User: The target is the flagellar export chaperone FliS from Desulfurobacterium.

Target sequence: MVNPYLKMDVETASPIRQLVMLYEKAILCMEIAAKAVQENDVKTKINNILRAHDIVRVLNASLDMEKGGEIAKNLRSLYDFIEEALLKVNATDDVELLKRLIEIMSDLKSAWEELESRL

Starting minibinder: MSAEELIEEAEELFEELSELQRELREAGGPEAAEYARTLLKRKERKYERLARVDPDDEEAFRILLPFLKIKIVIVRVEIEKAEQ

All structures and binding changes here are computed predictions, unconfirmed by measurement.

In binder helix 3, Val77 rests against target Leu78, Phe81 and Ile104, and Glu80 forms a salt bridge with target Arg100. Does V77P with E80K improve binding?

Advisor: No, predicted binding declines sharply. Pro77 keeps only Ile104, Lys80 puts a positive charge beside Arg100, and binder Lys81 loses target Phe81. Charge repulsion and proline's tendency to disrupt helices could both contribute.

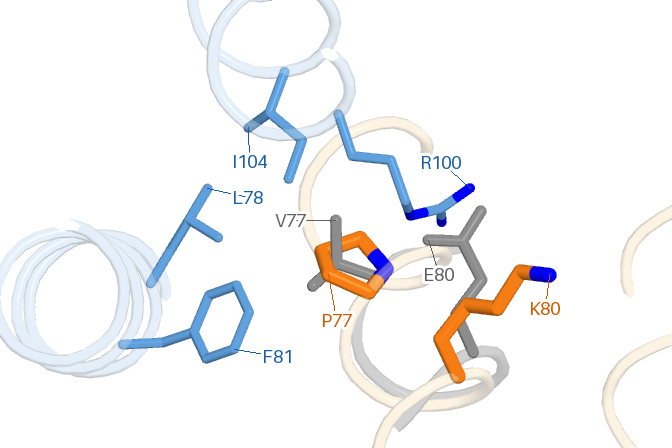
V77P and E80K near target Leu78, Phe81, Arg100 and Ile104, with old side chains gray, new ones orange and target residues blue. Each close-up shows one of several predicted models, with close polar atoms joined by dashes; a bond that most other predictions lack is treated as absent in the text.

User: Binder Arg25, in helix 1, grazes target Asn74, while Glu78, in helix 3, has no stable target contact. Does R25H with E78D hurt or help?

Advisor: It helps, by prediction, and this variant becomes the best design so far. Neither His25 nor Asp78 touches the target consistently, so the contacts don't explain the gain.

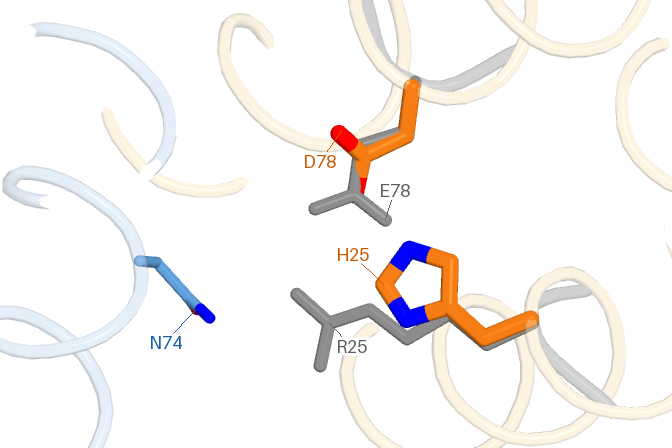
R25H and E78D, shown with target Asn74.

User: Binder Arg62, in helix 3, lies against target Arg118. I'm deciding whether to order R62Q. Does it bind better or worse than the best design so far?

Advisor: Better; predicted binding improves, and the substitution is kept. Gln62 hydrogen-bonds to Arg118, and binder Lys69 gains a salt bridge with target Glu114. Replacing a repelling positive charge with a neutral amide is the likely benefit.

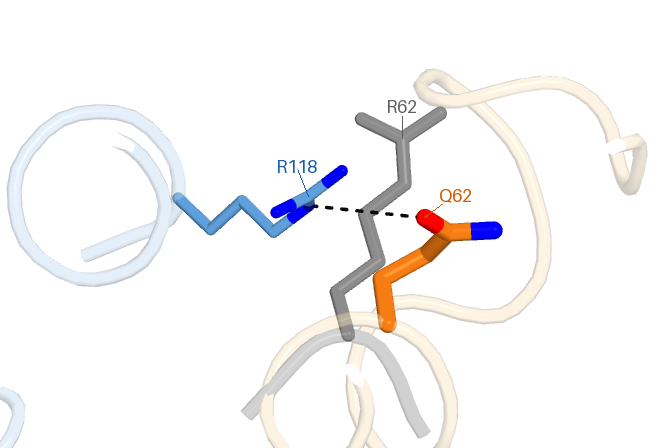
R62Q beside target Arg118.

User: In binder helix 3, Ile74 contacts target Asn74 and Leu75, and Lys81 leans on target Phe81. Is binding better with I74H and K81Y?

Advisor: No, it is predicted to be far worse. His74 hydrogen-bonds to Asn74 and trades Leu75 for target Ser77 and Leu78, while Tyr81 loses Phe81. Binder Ser18 and Gln21 also lose their hydrogen bonds to target Glu70 and Asn74. Either substitution could be responsible.

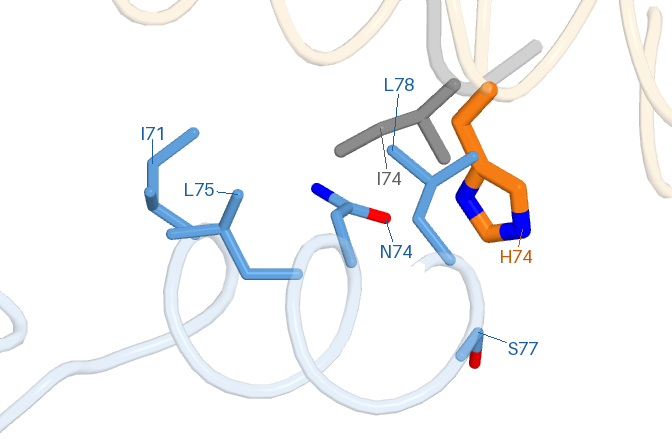
I74H among target Ile71, Asn74, Leu75, Ser77 and Leu78.

User: Binder Glu11, in helix 1, brushes target Met1, and Leu64, in helix 3, packs against it. What happens with E11K and L64Q?

Advisor: Predicted binding stays put, and neither is kept. Lys11 has no lasting target contact, but Gln64 still lies against Met1 and hydrogen-bonds to its backbone, which may offset the loss of a hydrophobic side chain.

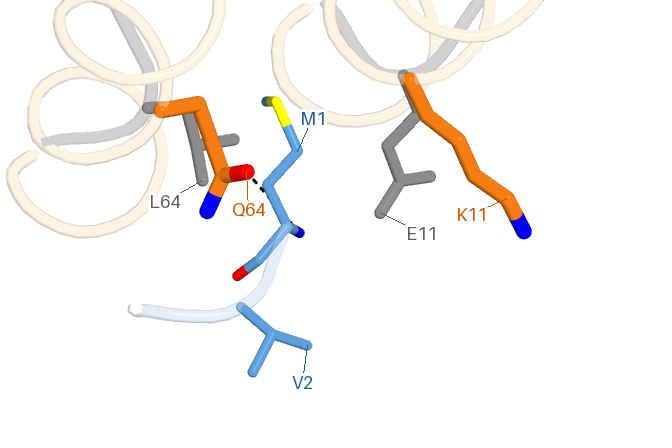
L64Q and E11K near target Met1 and Val2.

User: Binder Gln62 hydrogen-bonds to target Arg118, and Arg76, further along helix 3, only skims target Arg100 and Asp107. How does Q62Y with R76L rank against the best design so far?

Advisor: Far below it in predicted binding. Tyr62 lies against Arg118 without the hydrogen bond, Leu76 hardly reaches Arg100, and binder Lys69 loses its salt bridge to target Glu114. Weaker pairing with this charged surface may be the cause.

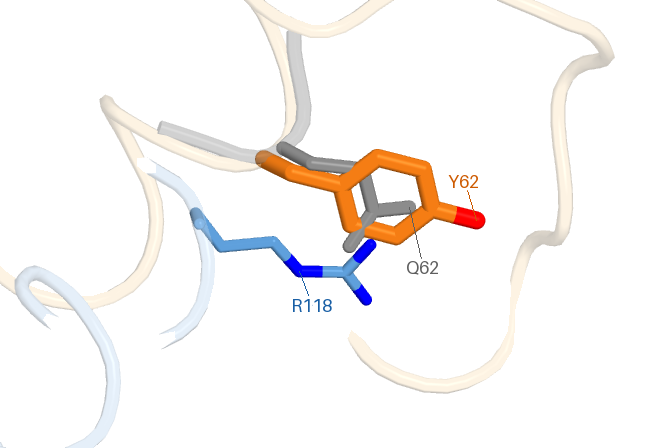
Q62Y beside target Arg118.

User: Binder Ile70, midway along helix 3, nestles among target Leu75, Leu108, Ala111 and Trp112, and Lys81 touches target Phe81. Does I70F with K81Y improve binding?

Advisor: No, computed binding declines steeply, and the binder cannot be placed reliably enough to read contacts. A rigid ring may overcrowd that hydrophobic pocket, but K81Y also appears in an earlier poor variant, so Phe70 cannot be singled out.

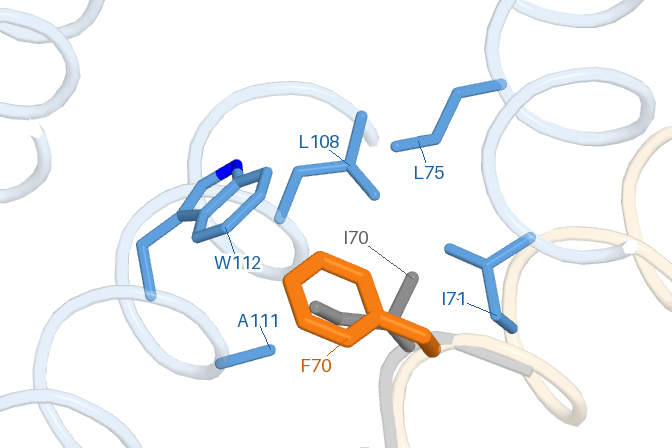
I70F with target Ile71, Leu75, Leu108, Ala111 and Trp112.

User: Binder Ile74 sits against target Asn74 and Leu75. Say whether I74L alone hurts or helps.

Advisor: It hurts predicted binding. Leu74 keeps those neighbors and adds target Leu78, but binder Phe67 loses target Trp112, and binder Val77 loses target Phe81. Moving the side chain's branch outward may disturb packing along the helix.

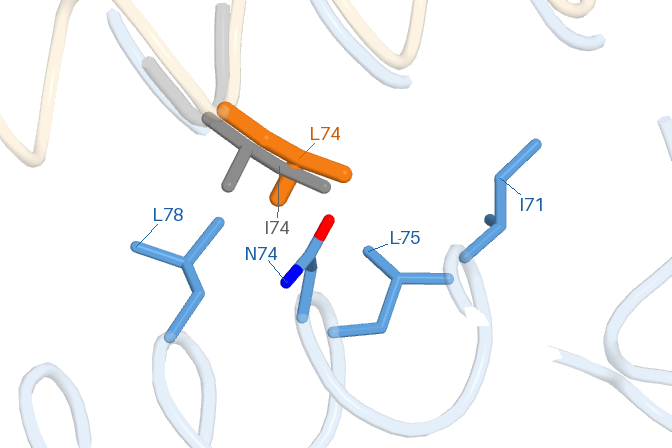
I74L among target Ile71, Asn74, Leu75 and Leu78.

User: Binder Ser18, in helix 1, hydrogen-bonds to target Glu70. Binder Lys69, in helix 3, hydrogen-bonds to target Ser110, touches Ala111 and pairs with Glu114. Would S18N with K69R bind better or worse?

Advisor: Worse; modelled binding drops. Arg69 keeps the same partners, now bonding to the Ser110 backbone. Asn18 scarcely reaches Glu70, and binder Lys71 loses its salt bridge there, so the cost may arise around target Glu70.

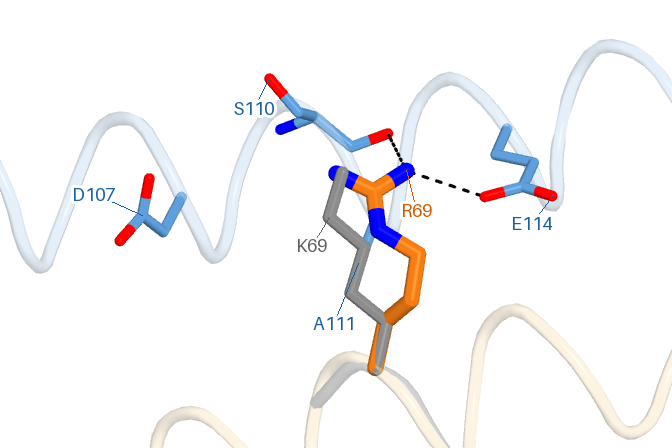
K69R near target Asp107, Ser110, Ala111 and Glu114.

User: Binder Glu80 pairs with target Arg100. Is binding better with E80A?

Advisor: No, the prediction is far worse. Ala80 has no stable target contact. This lone substitution suggests that the salt bridge is an important anchor, consistent with the earlier variant containing E80K.

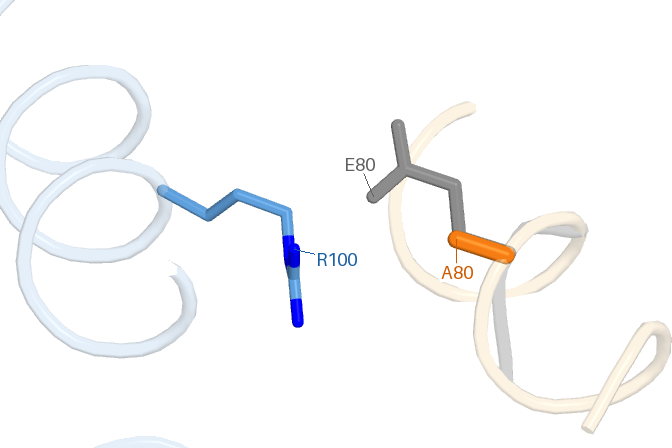
E80A beside target Arg100.

User: In binder helix 3, Gln62 hydrogen-bonds to target Arg118, and Leu68 touches target Met1. What happens with Q62R and L68R?

Advisor: Expected binding goes far down, and no dependable bound arrangement emerges. Arg62 presumably restores the repulsion with Arg118, while Arg68 brings a charge to a hydrophobic contact.

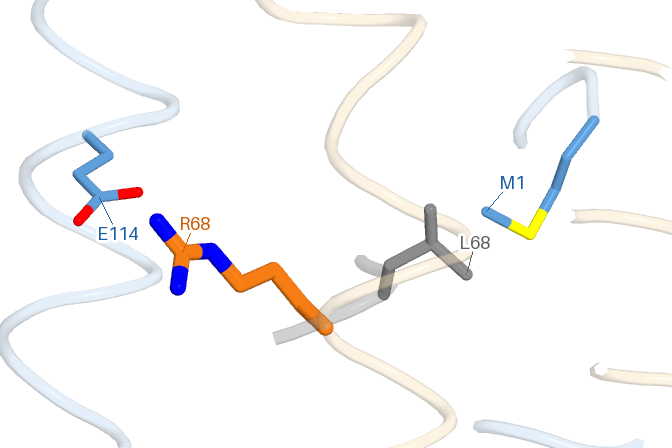
L68R laid onto the earlier design's pose, with target Met1 and Glu114.

User: Binder Gln21, in helix 1, hydrogen-bonds to target Asn74, and Lys81 rests on target Phe81. Where does Q21L with K81Q rank?

Advisor: Far below the best design so far, by prediction. Gln81 still meets Phe81, but Leu21 cannot make the hydrogen bond. Binder Gln62 loses its bond to target Arg118, and Leu68 leaves target Met1. These losses may outweigh a new salt bridge from binder Arg22 to target Glu70.

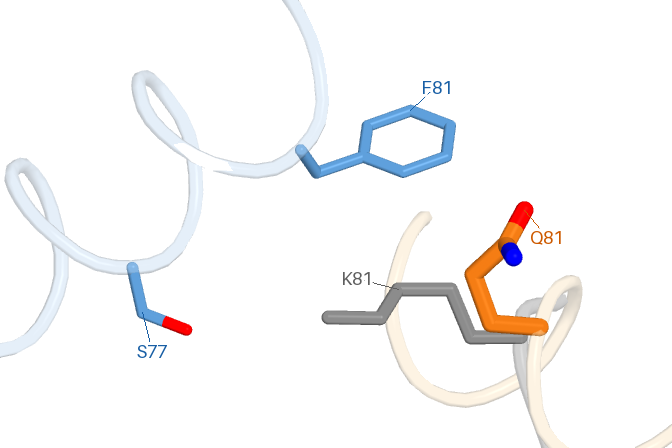
K81Q near target Ser77 and Phe81.

User: Binder Tyr47, in helix 2, grazes target Glu114, and Ile74 contacts target Asn74 and Leu75. Does Y47A with I74R improve binding?

Advisor: No, predicted binding declines. Ala47 has no regular target contact, and Arg74 leaves Leu75 while hydrogen-bonding to target Asn74 and Ser77. Binder Phe14, Ser18 and Gln21 all lose contacts, suggesting that the long arginine displaces helix 1.

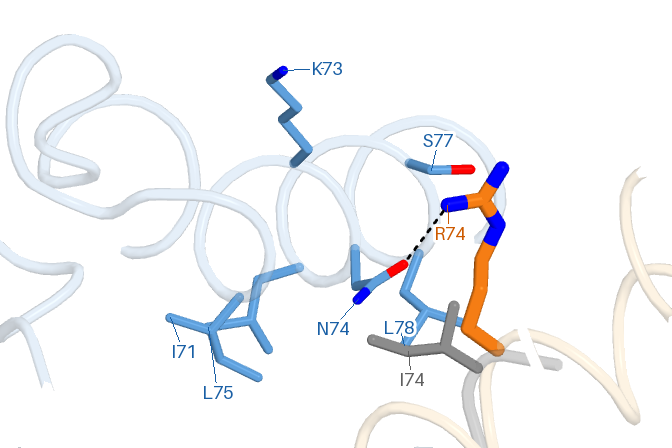
I74R among target Asn74, Leu75, Ser77 and Leu78.

User: In binder helix 3, Ile63 lightly touches target Leu115, Arg118 and Leu119, and Val77 fits against target Leu78, Phe81 and Ile104. Does I63E with V77I hurt or help?

Advisor: It hurts predicted binding greatly. Glu63 remains marginal, Ile77 loses Phe81, and binder Gln21 loses its bond to target Asn74. The extra methyl group may fit poorly, or the new charge may be unwelcome near the target's leucines.

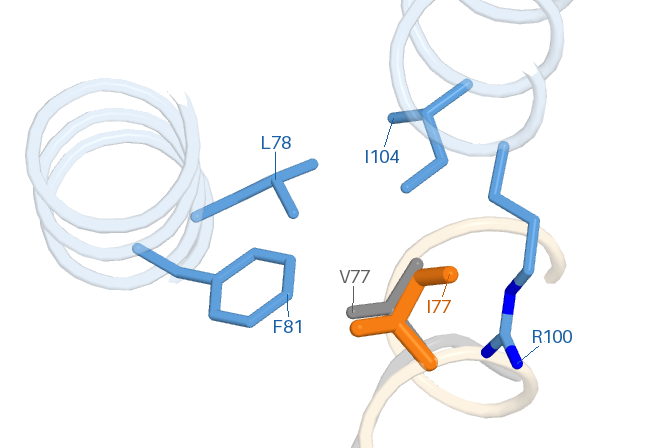
V77I with target Leu78, Phe81, Arg100 and Ile104.

User: Binder Leu68 lies against target Met1. If I order L68F, should I expect better or worse binding?

Advisor: Much worse, according to the prediction. Phe68 still touches Met1, and binder Ile63 and Pro66 even gain contacts with target Leu119 and Arg118, respectively. The contacts leave this drop unexplained.

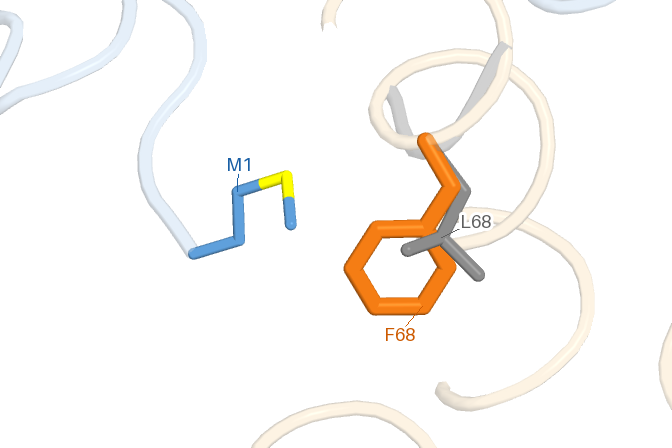
L68F beside target Met1.

User: Binder Ile70 contacts target Leu75, Leu108, Ala111 and Trp112, and Val73, a helical turn away, meets target Asp107 and Leu108. Is binding better with I70M and V73I?

Advisor: Yes, it is predicted to be better, and both are carried forward. Met70 keeps all but Leu75, and Ile73 keeps valine's partners. Binder Pro66 gains target Arg118 and Phe67 trades target Trp112 for Val2, though Gln62 loses its hydrogen bond. Flexible methionine and the larger isoleucine may fit this mostly hydrophobic surface more snugly, but their effects cannot be separated.

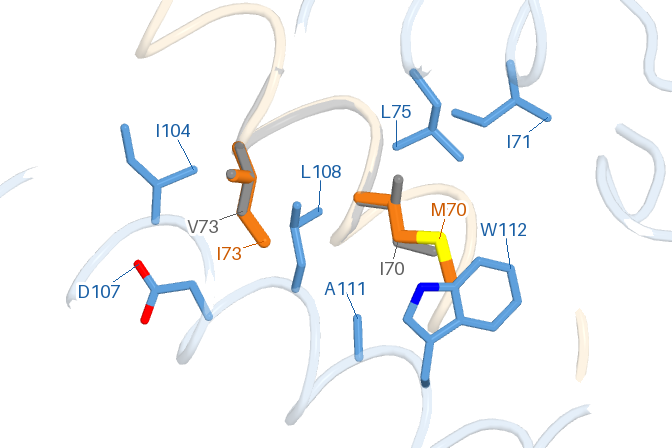
I70M and V73I among target Leu75, Asp107, Leu108, Ala111 and Trp112.

User: In binder helix 3, Leu65 has no stable target contact, while Ile74 touches target Asn74 and Leu75. What happens with L65I and I74S?

Advisor: Computed binding stays about level, so neither is adopted. Ile65 reaches target Arg118, and Ser74 touches target Asn74 and Leu78. Binder Gln62 and the Ala51 backbone gain hydrogen bonds to Arg118, while binder Phe14 and Phe67 lose some packing. A small residue may be tolerated at position 74, or gains and losses may cancel.

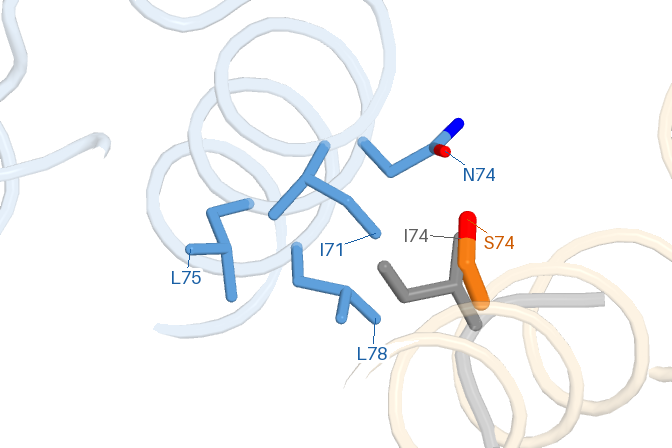
I74S among target Ile71, Asn74, Leu75 and Leu78.

User: Binder Lys71, in helix 3, forms a salt bridge with target Glu70 and a hydrogen bond with Asn74. Binder Ile73 meets target Asp107 and Leu108. How does K71H with I73N rank?

Advisor: Far below the best design so far in predicted binding, with no trustworthy placement on the target. Histidine is shorter and mostly neutral, so it probably forfeits the salt bridge, while polar asparagine may suit Leu108 poorly.

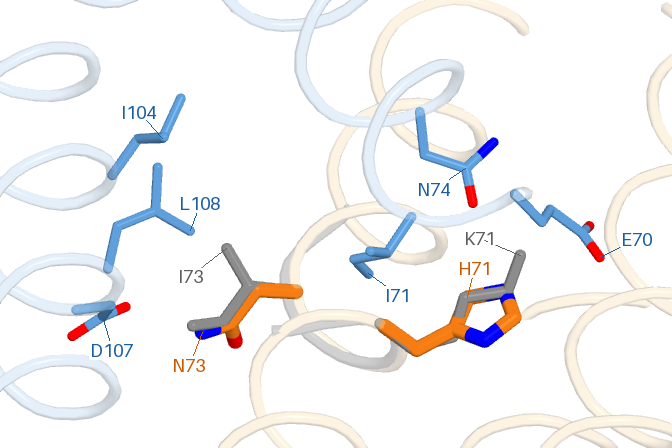
K71H and I73N laid onto the earlier design's pose, with target Glu70, Asn74, Asp107 and Leu108.

User: Binder Phe14, in helix 1, presses against target Met1, Glu70 and Ile71. Does F14L improve binding?

Advisor: No, predicted binding declines. Leu14 makes no consistent target contact, and binder Leu64 also loses Met1. Leucine probably lacks the ring's reach and breadth.

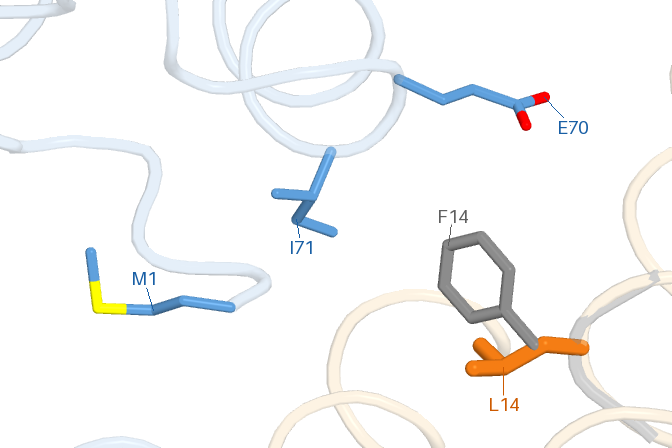
F14L near target Met1, Glu70 and Ile71.

User: Which design is best overall?

Advisor: The one carrying R25H, R62Q, I70M, V73I and E78D. It is predicted to bind far better than the start, with a confidently modelled interface.

Final sequence: MSAEELIEEAEELFEELSELQRELHEAGGPEAAEYARTLLKRKERKYERLARVDPDDEEAFQILLPFLKMKIIIVRVDIEKAEQ

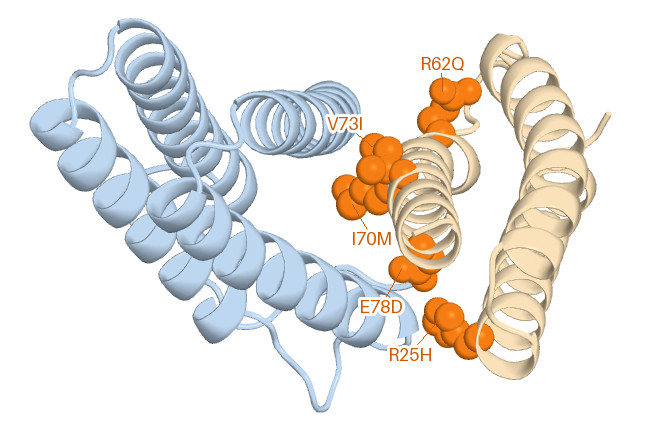
The final complex, with the target pale blue, the binder pale orange and side chains that differ from the start as orange spheres.

User: What does this target want from a binder?

Advisor: The predictions favor a hydrophobic face on binder helix 3: Met70 and Ile73 around target Leu108, Ile74 against target Leu75, and compact Val77 among target Leu78, Phe81 and Ile104. Binder Phe14, Leu64, Phe67 and Leu68 gather around target Met1. Shape matters here, with phenylalanine favored over leucine at position 14 and the reverse at 68.

Around that face, they favor complementary polar groups, most clearly binder Glu80 opposite target Arg100, and neutral Gln62 in place of arginine near target Arg118. Binder Lys69 and Lys71 pair with target Glu114 and Glu70, binder Ser18 and Gln21 hydrogen-bond to target Glu70 and Asn74, and binder Lys81 rests on target Phe81, though support for keeping these comes only from combined substitutions.

The predictions argue against removing the Glu80 salt bridge, setting like charges face to face, and putting leucine at binder position 74. Variants with histidine or arginine there, phenylalanine at 70 or proline at 77 also fare poorly, although each includes another substitution.